# Tuning a minibinder against a Listeria fleischmannii esterase

Target esterase: MGDSAGGAVAMSFIQFLKQEKLTLPQKVVGISPFMNFCLDNPAIYEVEKRDNVVGTTALREIRSWYANGRDYTDSLVSPFFGDYTGILEILLVSSTRDITNPDTHLFAEKGLPNLTYYEAGELPHIYPLFEIPEAEEARELIFSFLKRS

Starting minibinder: GKKSIKKGFKEIFKEAMEYSSPDNPVVIGVGDSLFVFKSKPDLSDEEIDKMLSLLFGFDDDDDDDDFEEIFEEYEEDIKFIPLSRFKKFLRNN

Computed backbone of the complex, before any changes:
Amino acid sequence: MGDSAGGAVAMSFIQFLKQEKLTLPQKVVGISPFMNFCLDNPAIYEVEKRDNVVGTTALREIRSWYANGRDYTDSLVSPFFGDYTGILEILLVSSTRDITNPDTHLFAEKGLPNLTYYEAGELPHIYPLFEIPEAEEARELIFSFLKRS
Amino acid sequence: GKKSIKKGFKEIFKEAMEYSSPDNPVVIGVGDSLFVFKSKPDLSDEEIDKMLSLLFGFDDDDDDDDFEEIFEEYEEDIKFIPLSRFKKFLRNN
């Protein structure tokens, strides 16, 4: 199984659990999540000029396969459109040199009380996994989030 | 590089295991996969390294073992759901 450019699964998993009336996890972390497979935010294409890791061509192939005929606004496909009310805390980590960033940023602007959002400048997709000082800061934020009661 | 990505994720993986419980599971999404952490399994650093190498396909030692079988062994503590498996949940059955 090759690595894919999408981190949407964790957030869509929350929507699946809510629809099935199953217990929600108390903490969810999304690292460079793909929140919206509609790919209709114009800012994506400006970022794509600078993103050396993920491109819209690959995302369009993945979304077609993943959606399998579902509307791209379906919250199980594009968690951007989901309902996040309930007893859970969400941390999303994003960076501006990542085509997943523009819709994650818009999602954070919704002001959900249970959402913590951290955005770094001009780091690549999934940078929190890298061994660089900026990634260490993001990992420390993740660790602090996981420790909260 | 590949080793730095694996090392960084290993740190996150270990913290998620440390602060999860059956009553307070932790979900982490990265790449095309999600991980549900329900408890801290008794895994050595070497076992964690092997698991992550198979998961990301970064291991120079080859993919000899079925990585799904490794996760099944620890399924009670950690659940791994790749995008292909999650897609099956999206179908109306």

The site has three parts. The binder's first helix lies along target Leu129 to Glu131 and Arg139 to Lys147. Its first strand pairs with the target strand running from Lys27 to Ile31. Its last helix meets a largely aromatic patch around target Phe13, Phe16, Trp65 and Tyr66.

All structures and outcomes here are computed predictions, untested by experiment. Each trial mutates the template, meaning the best binder so far.

## Trial 1: L90I

Q: Could you tell me whether L90I improves affinity?

A: No, predicted affinity is steady. In the last helix, isoleucine keeps leucine's contacts with target Tyr66, Arg70 and Leu76, and its backbone still hydrogen-bonds to Arg70. The template is unchanged.

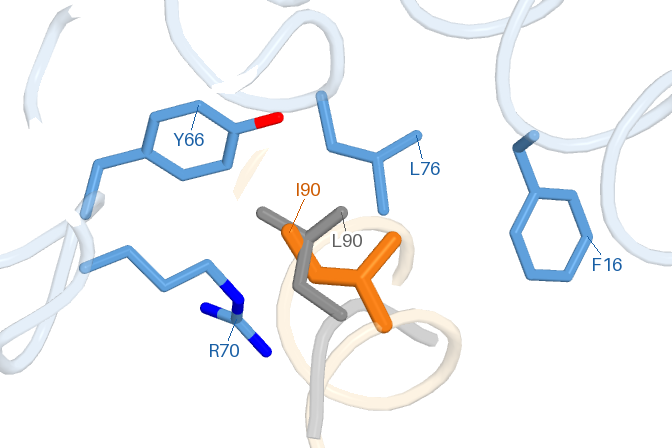
L90I beside target Tyr66, Arg70 and Leu76, with the old side chain gray, the new one orange and target residues blue. Each close-up shows one of several predicted models, with close polar atoms joined by dashes; the text counts only contacts that most of the models share.

## Trial 2: A16F+L90W

Q: Does A16F+L90W compromise recognition?

A: Yes, predicted recognition suffers. In the first helix, phenylalanine reaches target Val29, Ile142 and Leu146, where alanine only grazed Leu146. Tryptophan gains target Ser12 and Phe16 but leaves Tyr66, and binder Phe86 loses target Phe16. Crowding is plausible, though neither mutation can be blamed alone.

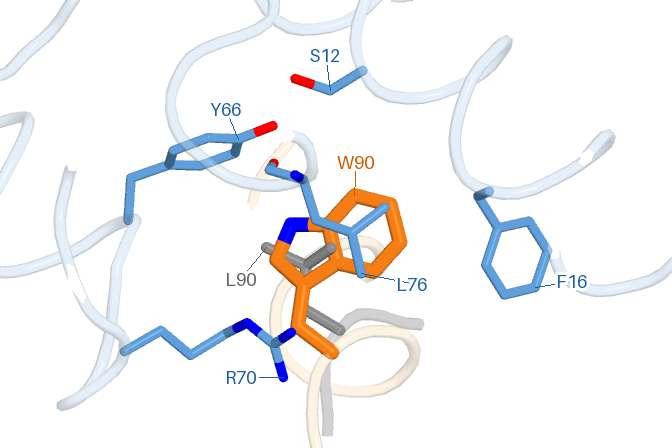
L90W near target Ser12, Phe16, Tyr66, Arg70 and Leu76.

## Trial 3: D32S

Q: Does the D32S variant retain less affinity than the template?

A: No, it is predicted to retain about the same. Serine replaces a loop aspartate close to target Asp3 and rests against that residue. Removing the like charge brings no evident gain.

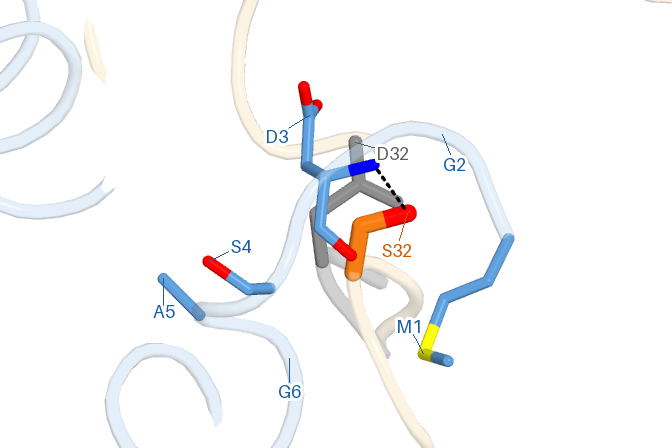
D32S beside target Gly2 and Asp3.

## Trial 4: D32H

Q: Does D32H tend to improve or spoil binding?

A: It seems to do neither in the model. Histidine also removes the charge near target Asp3, and it touches and forms a backbone hydrogen bond with Gly2. This loop position appears tolerant.

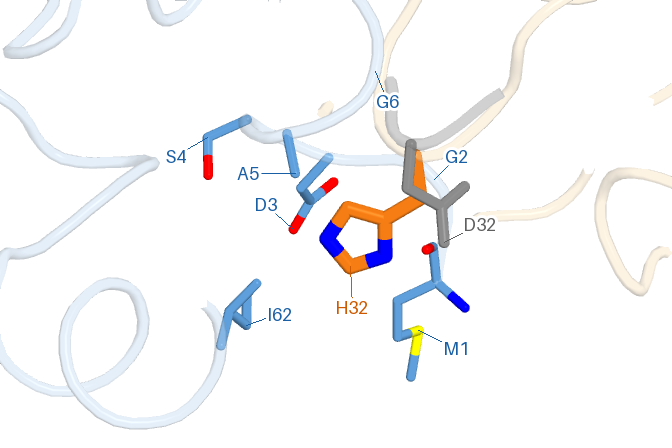
D32H near target Met1, Gly2 and Asp3.

## Trial 5: I5L+V27L

Q: Should I worry that I5L+V27L might wreck binding?

A: No, predicted binding holds. Leu5, in the binder's first helix, still meets target Leu129 and Phe130. Leu27, in its first strand, keeps the backbone pairing and the contacts with target Phe13, Pro25 and Val28.

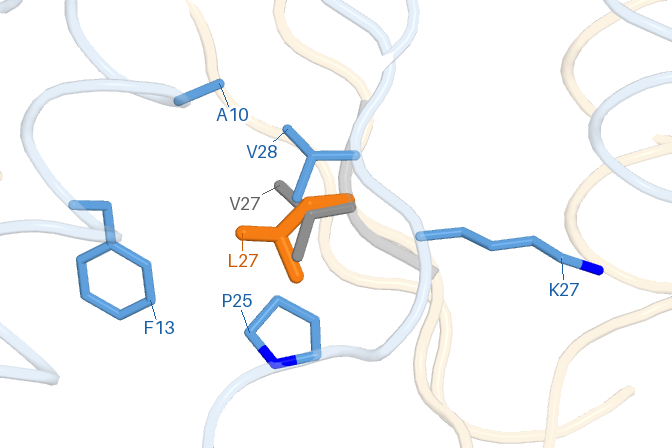
V27L among target Phe13, Pro25 and Val28.

## Trial 6: Y19W

Q: Could you tell me whether Y19W improves affinity?

A: No, computed affinity stays level. Tryptophan lies against target Leu146 and Lys147 just as tyrosine does, so the larger ring finds no new partner for the first helix.

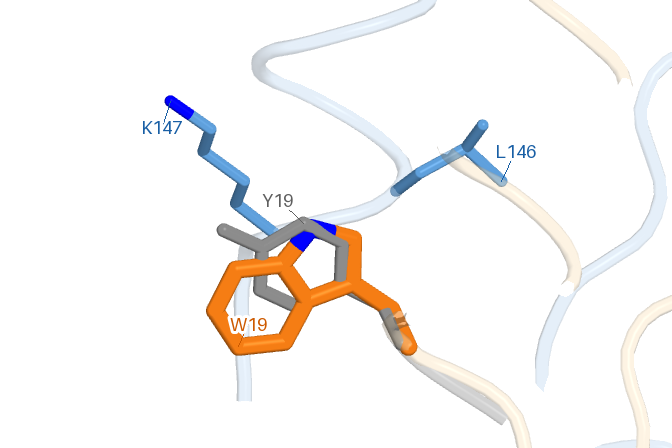
Y19W against target Leu146 and Lys147.

## Trial 7: S33R

Q: Does S33R compromise recognition?

A: No, predicted recognition is unaffected. Serine, in the second strand, brushes target Gly6, and arginine merely skims Gly2 and Asp3. Despite the opposite charges, no salt bridge forms.

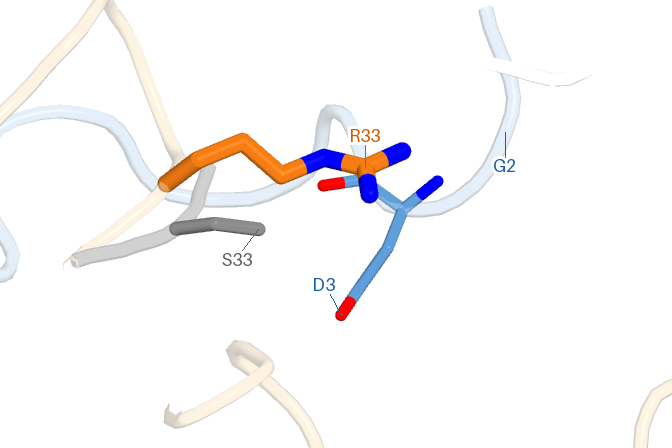
S33R near target Gly2 and Asp3.

## Trial 8: L34A

Q: Does the L34A variant retain less affinity than the template?

A: No, it is predicted to hold more, and it becomes the template. In the second strand, alanine keeps leucine's contacts with target Val9 and Ala10 but gives up Phe13. That loss does not itself explain the gain; perhaps a smaller side chain lets the strand sit more comfortably against the target helix.

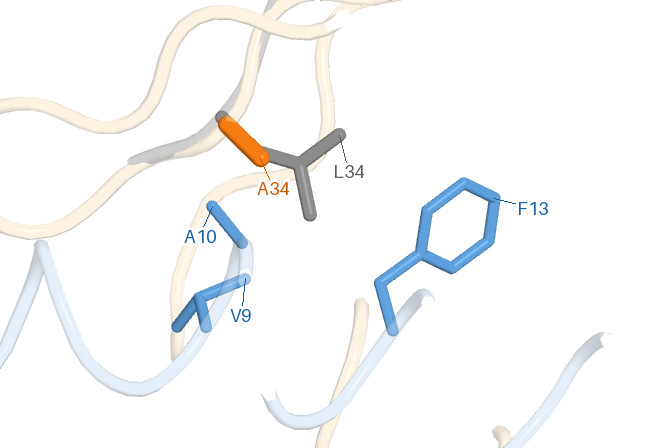
L34A facing target Val9, Ala10 and Phe13.

## Trial 9: F86T

Q: Does F86T tend to improve or spoil binding?

A: It is predicted to spoil it severely. From the last helix, phenylalanine touches target Val9, Ser12, Phe13, Phe16 and Tyr66, whereas threonine keeps only Tyr66. A small, polar side chain probably leaves this hydrophobic pocket unfilled.

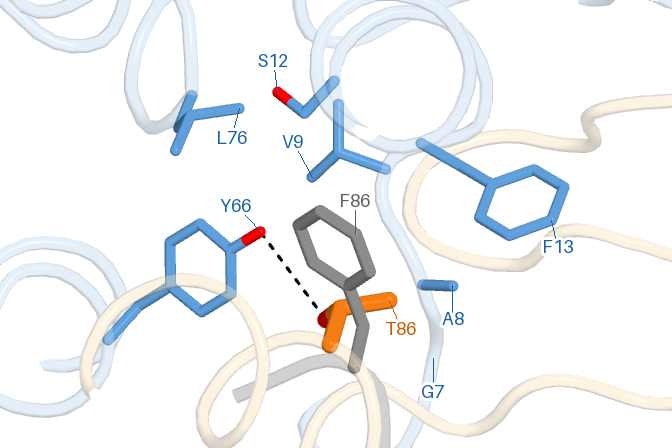
F86T among target Val9, Ser12, Phe13 and Tyr66.

## Trial 10: E11D

Q: Should I worry that E11D might wreck binding?

A: Yes, binding is predicted to worsen. Glutamate in the first helix forms a salt bridge with target Arg139, while aspartate touches Phe143 instead. The charge is the same, so shorter reach is a likely cause, though neighbouring contacts also rearrange.

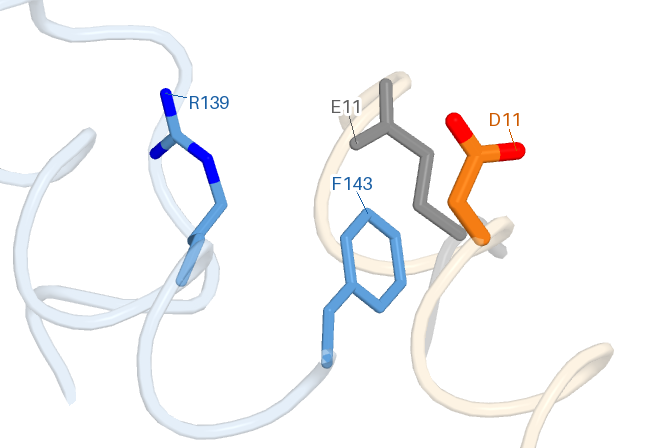
E11D near target Arg139 and Phe143.

## Trial 11: V26A+D32N

Q: Could you tell me whether V26A+D32N improves affinity?

A: No, predicted affinity drops. In the first strand, alanine rests on target Lys27 but loses valine's light touch on Leu146. Asparagine, like aspartate, only grazes the target, and nearby binder Gly31 loses its backbone hydrogen bond to target Gly7. Earlier tolerance at binder position 32 casts suspicion on V26A, without proving it responsible.

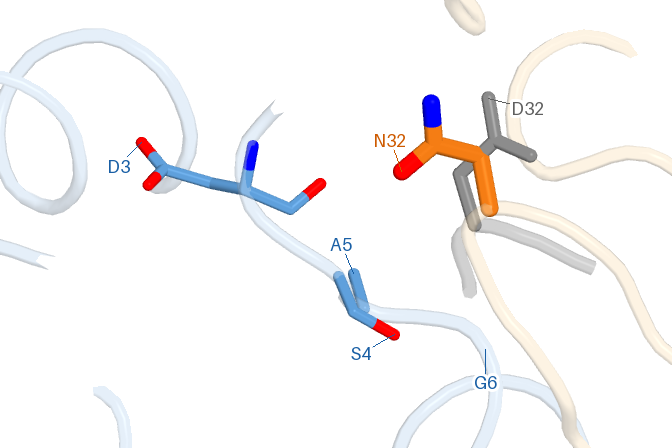
D32N near target Asp3, Ala5 and Gly6.

## Trial 12: Y19L

Q: Does Y19L compromise recognition?

A: No, modelled recognition is about the same, although the binder shifts. Leucine trades target Leu146 and Lys147 for Gln26 and Lys27. Binder Glu15 picks up the vacated residues, perhaps offsetting the loss of binder Ile5's contacts and Glu11's salt bridge.

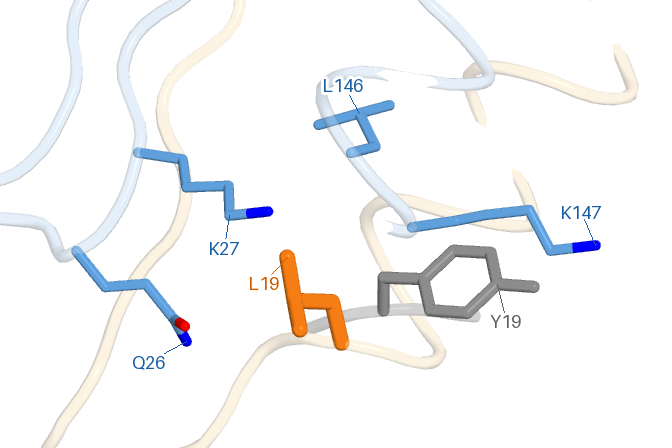
Y19L with target Gln26, Lys27, Leu146 and Lys147.

## Trial 13: L90M

Q: Does the L90M variant retain less affinity than the template?

A: No, it is expected to retain as much. In this template leucine touches target Arg70 and Leu76. Methionine adds Tyr66 and a backbone hydrogen bond to Arg70, yet seems to be just another acceptable aliphatic side chain.

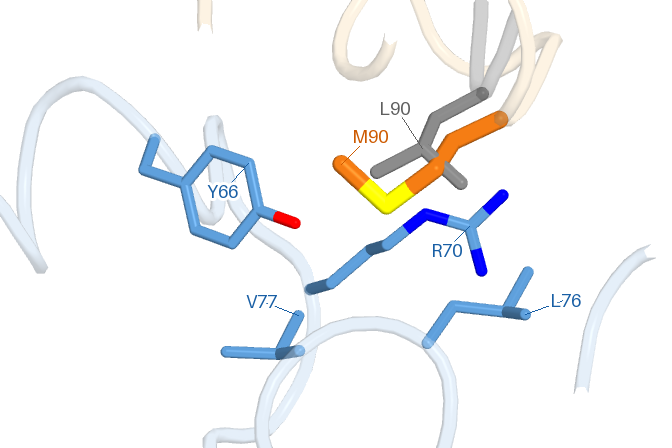
L90M beside target Tyr66, Arg70 and Leu76.

## Trial 14: G8N

Q: Does G8N tend to improve or spoil binding?

A: It is predicted to improve it, and the variant becomes the template. Glycine in the first helix hardly reaches the target. Asparagine nestles against target Leu129 and Arg139, hydrogen-bonding to the backbone of Leu129 and Phe130 and to Glu131. Binder Lys7 also gains a salt bridge with Glu131. The amide probably fastens the helix to this target loop.

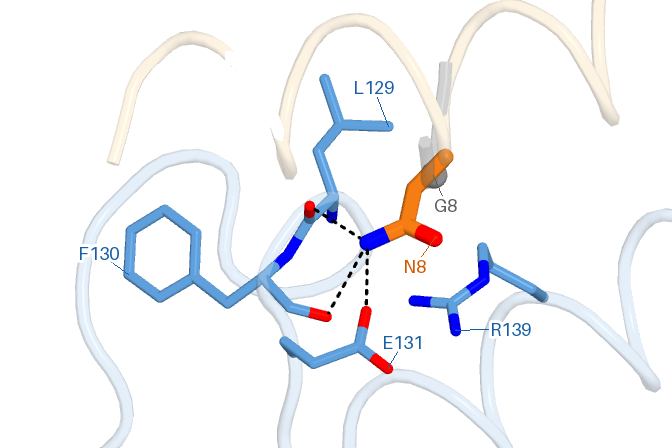
G8N with target Leu129, Phe130, Glu131 and Arg139.

## Trial 15: S4E

Q: Should I worry that S4E might wreck binding?

A: No, it is predicted to leave binding alone. Early in the first helix, serine skims target Leu129 and Glu131, while glutamate lies against Glu131. The like charges carry no evident cost, perhaps because this spot is exposed to water.

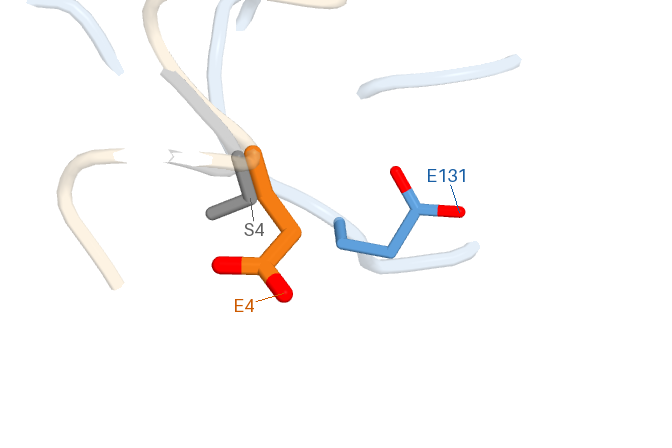
S4E next to target Glu131.

## Trial 16: P25Q+V26I

Q: Could you tell me whether P25Q+V26I improves affinity?

A: Yes, predicted affinity improves, and both mutations join the template. In the loop before the first strand, glutamine keeps proline's contact with target Pro25 and its backbone bonds to Gln26 and Lys27. Isoleucine settles against target Leu146, which valine only brushed, and binder Asn24 gains a hydrogen bond to target Lys27. Fuller hydrophobic contact or a more flexible loop could help, but the two effects cannot be separated.

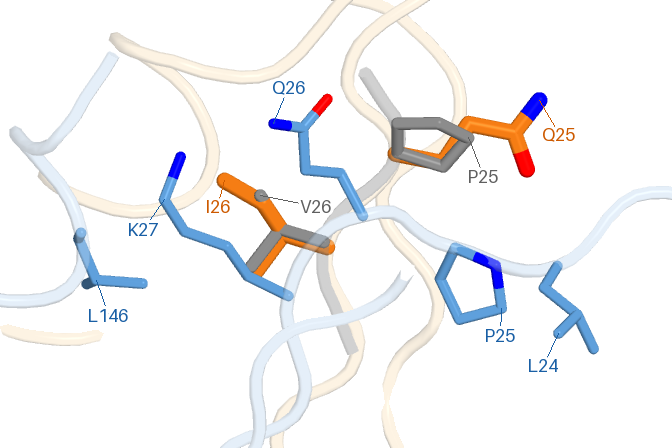
P25Q+V26I near target Pro25, Gln26, Lys27 and Leu146.

## Trial 17: S4E+D32N

Q: Does S4E+D32N compromise recognition?

A: No, predicted recognition is unaffected, so the template stays. Glutamate again meets target Glu131. Asparagine exchanges aspartate's contact with target Ala5 for a hydrogen bond to the Met1 backbone. This further implicates V26A in trial 11, although the template differs.

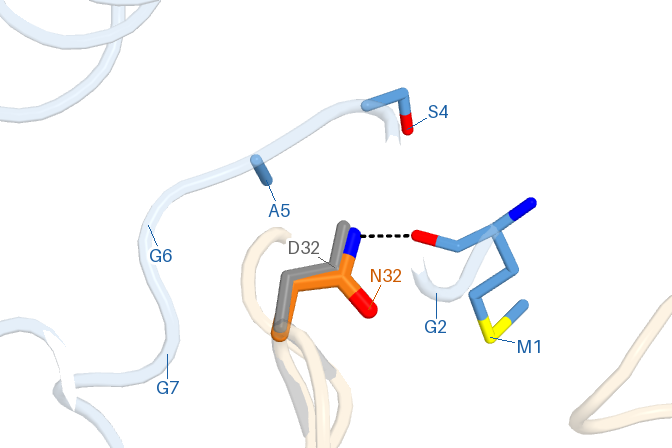
D32N near target Met1, Gly2 and Ala5.

## Trial 18: N8D

Q: Does the N8D variant retain less affinity than the template?

A: Yes, it is predicted to retain less. Aspartate resembles asparagine in shape, but its side chain cannot donate hydrogen bonds and puts a negative charge near target Glu131. The bonds to target Leu129, Phe130 and Glu131 vanish, as does binder Lys7's salt bridge. Filling the space is apparently not enough.

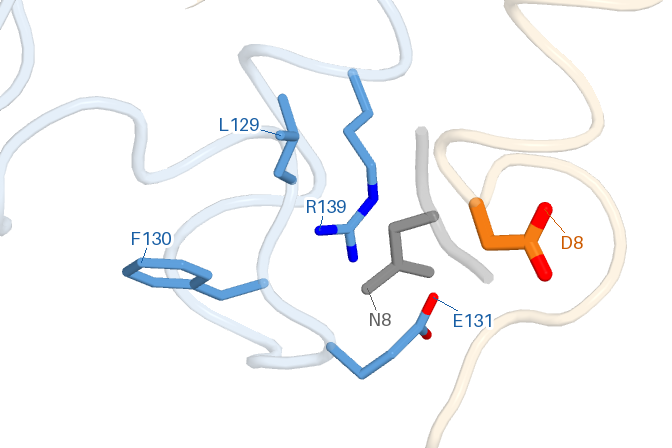
N8D with target Leu129, Phe130, Glu131 and Arg139.

## The final design

The best design carries G8N+P25Q+V26I+L34A. It is predicted to bind far better than the starting minibinder, with a confidently modelled interface.

Final minibinder: GKKSIKKNFKEIFKEAMEYSSPDNQIVIGVGDSAFVFKSKPDLSDEEIDKMLSLLFGFDDDDDDDDFEEIFEEYEEDIKFIPLSRFKKFLRNN

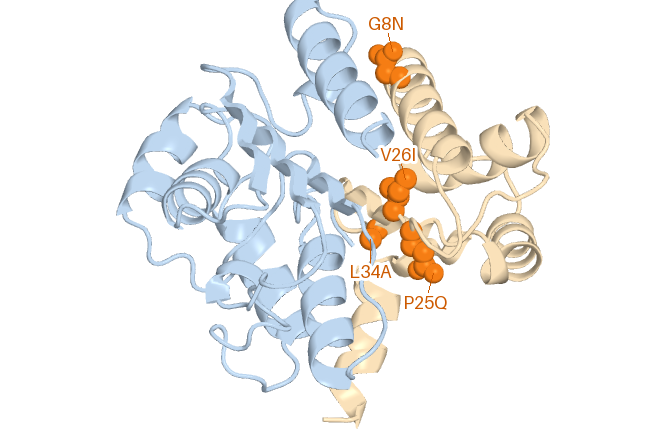
The final complex, with the target pale blue, the binder pale orange and side chains that differ from the start as orange spheres.

## What this target wants

The predictions favor a large hydrophobic ring at binder position 86, filling the pocket among target Val9, Phe13, Phe16 and Tyr66. They favor a small side chain at position 34, facing target Val9 and Ala10, and a neutral amide at position 8, bonding to the target's Leu129 to Glu131 loop.

Backbone pairing through binder Val27 and Gly29 persists in the final model, and glutamine at 25 with isoleucine at 26 is favored as a pair. Binder positions 4, 19, 32 and 33 tolerate the substitutions tried, and leucine, isoleucine or methionine serves at 90.

In the binder, the predictions argue against threonine at 86, aspartate at 8 and shortening Glu11. They also disfavor the bulky A16F+L90W combination and, less certainly, trimming position 26 to alanine.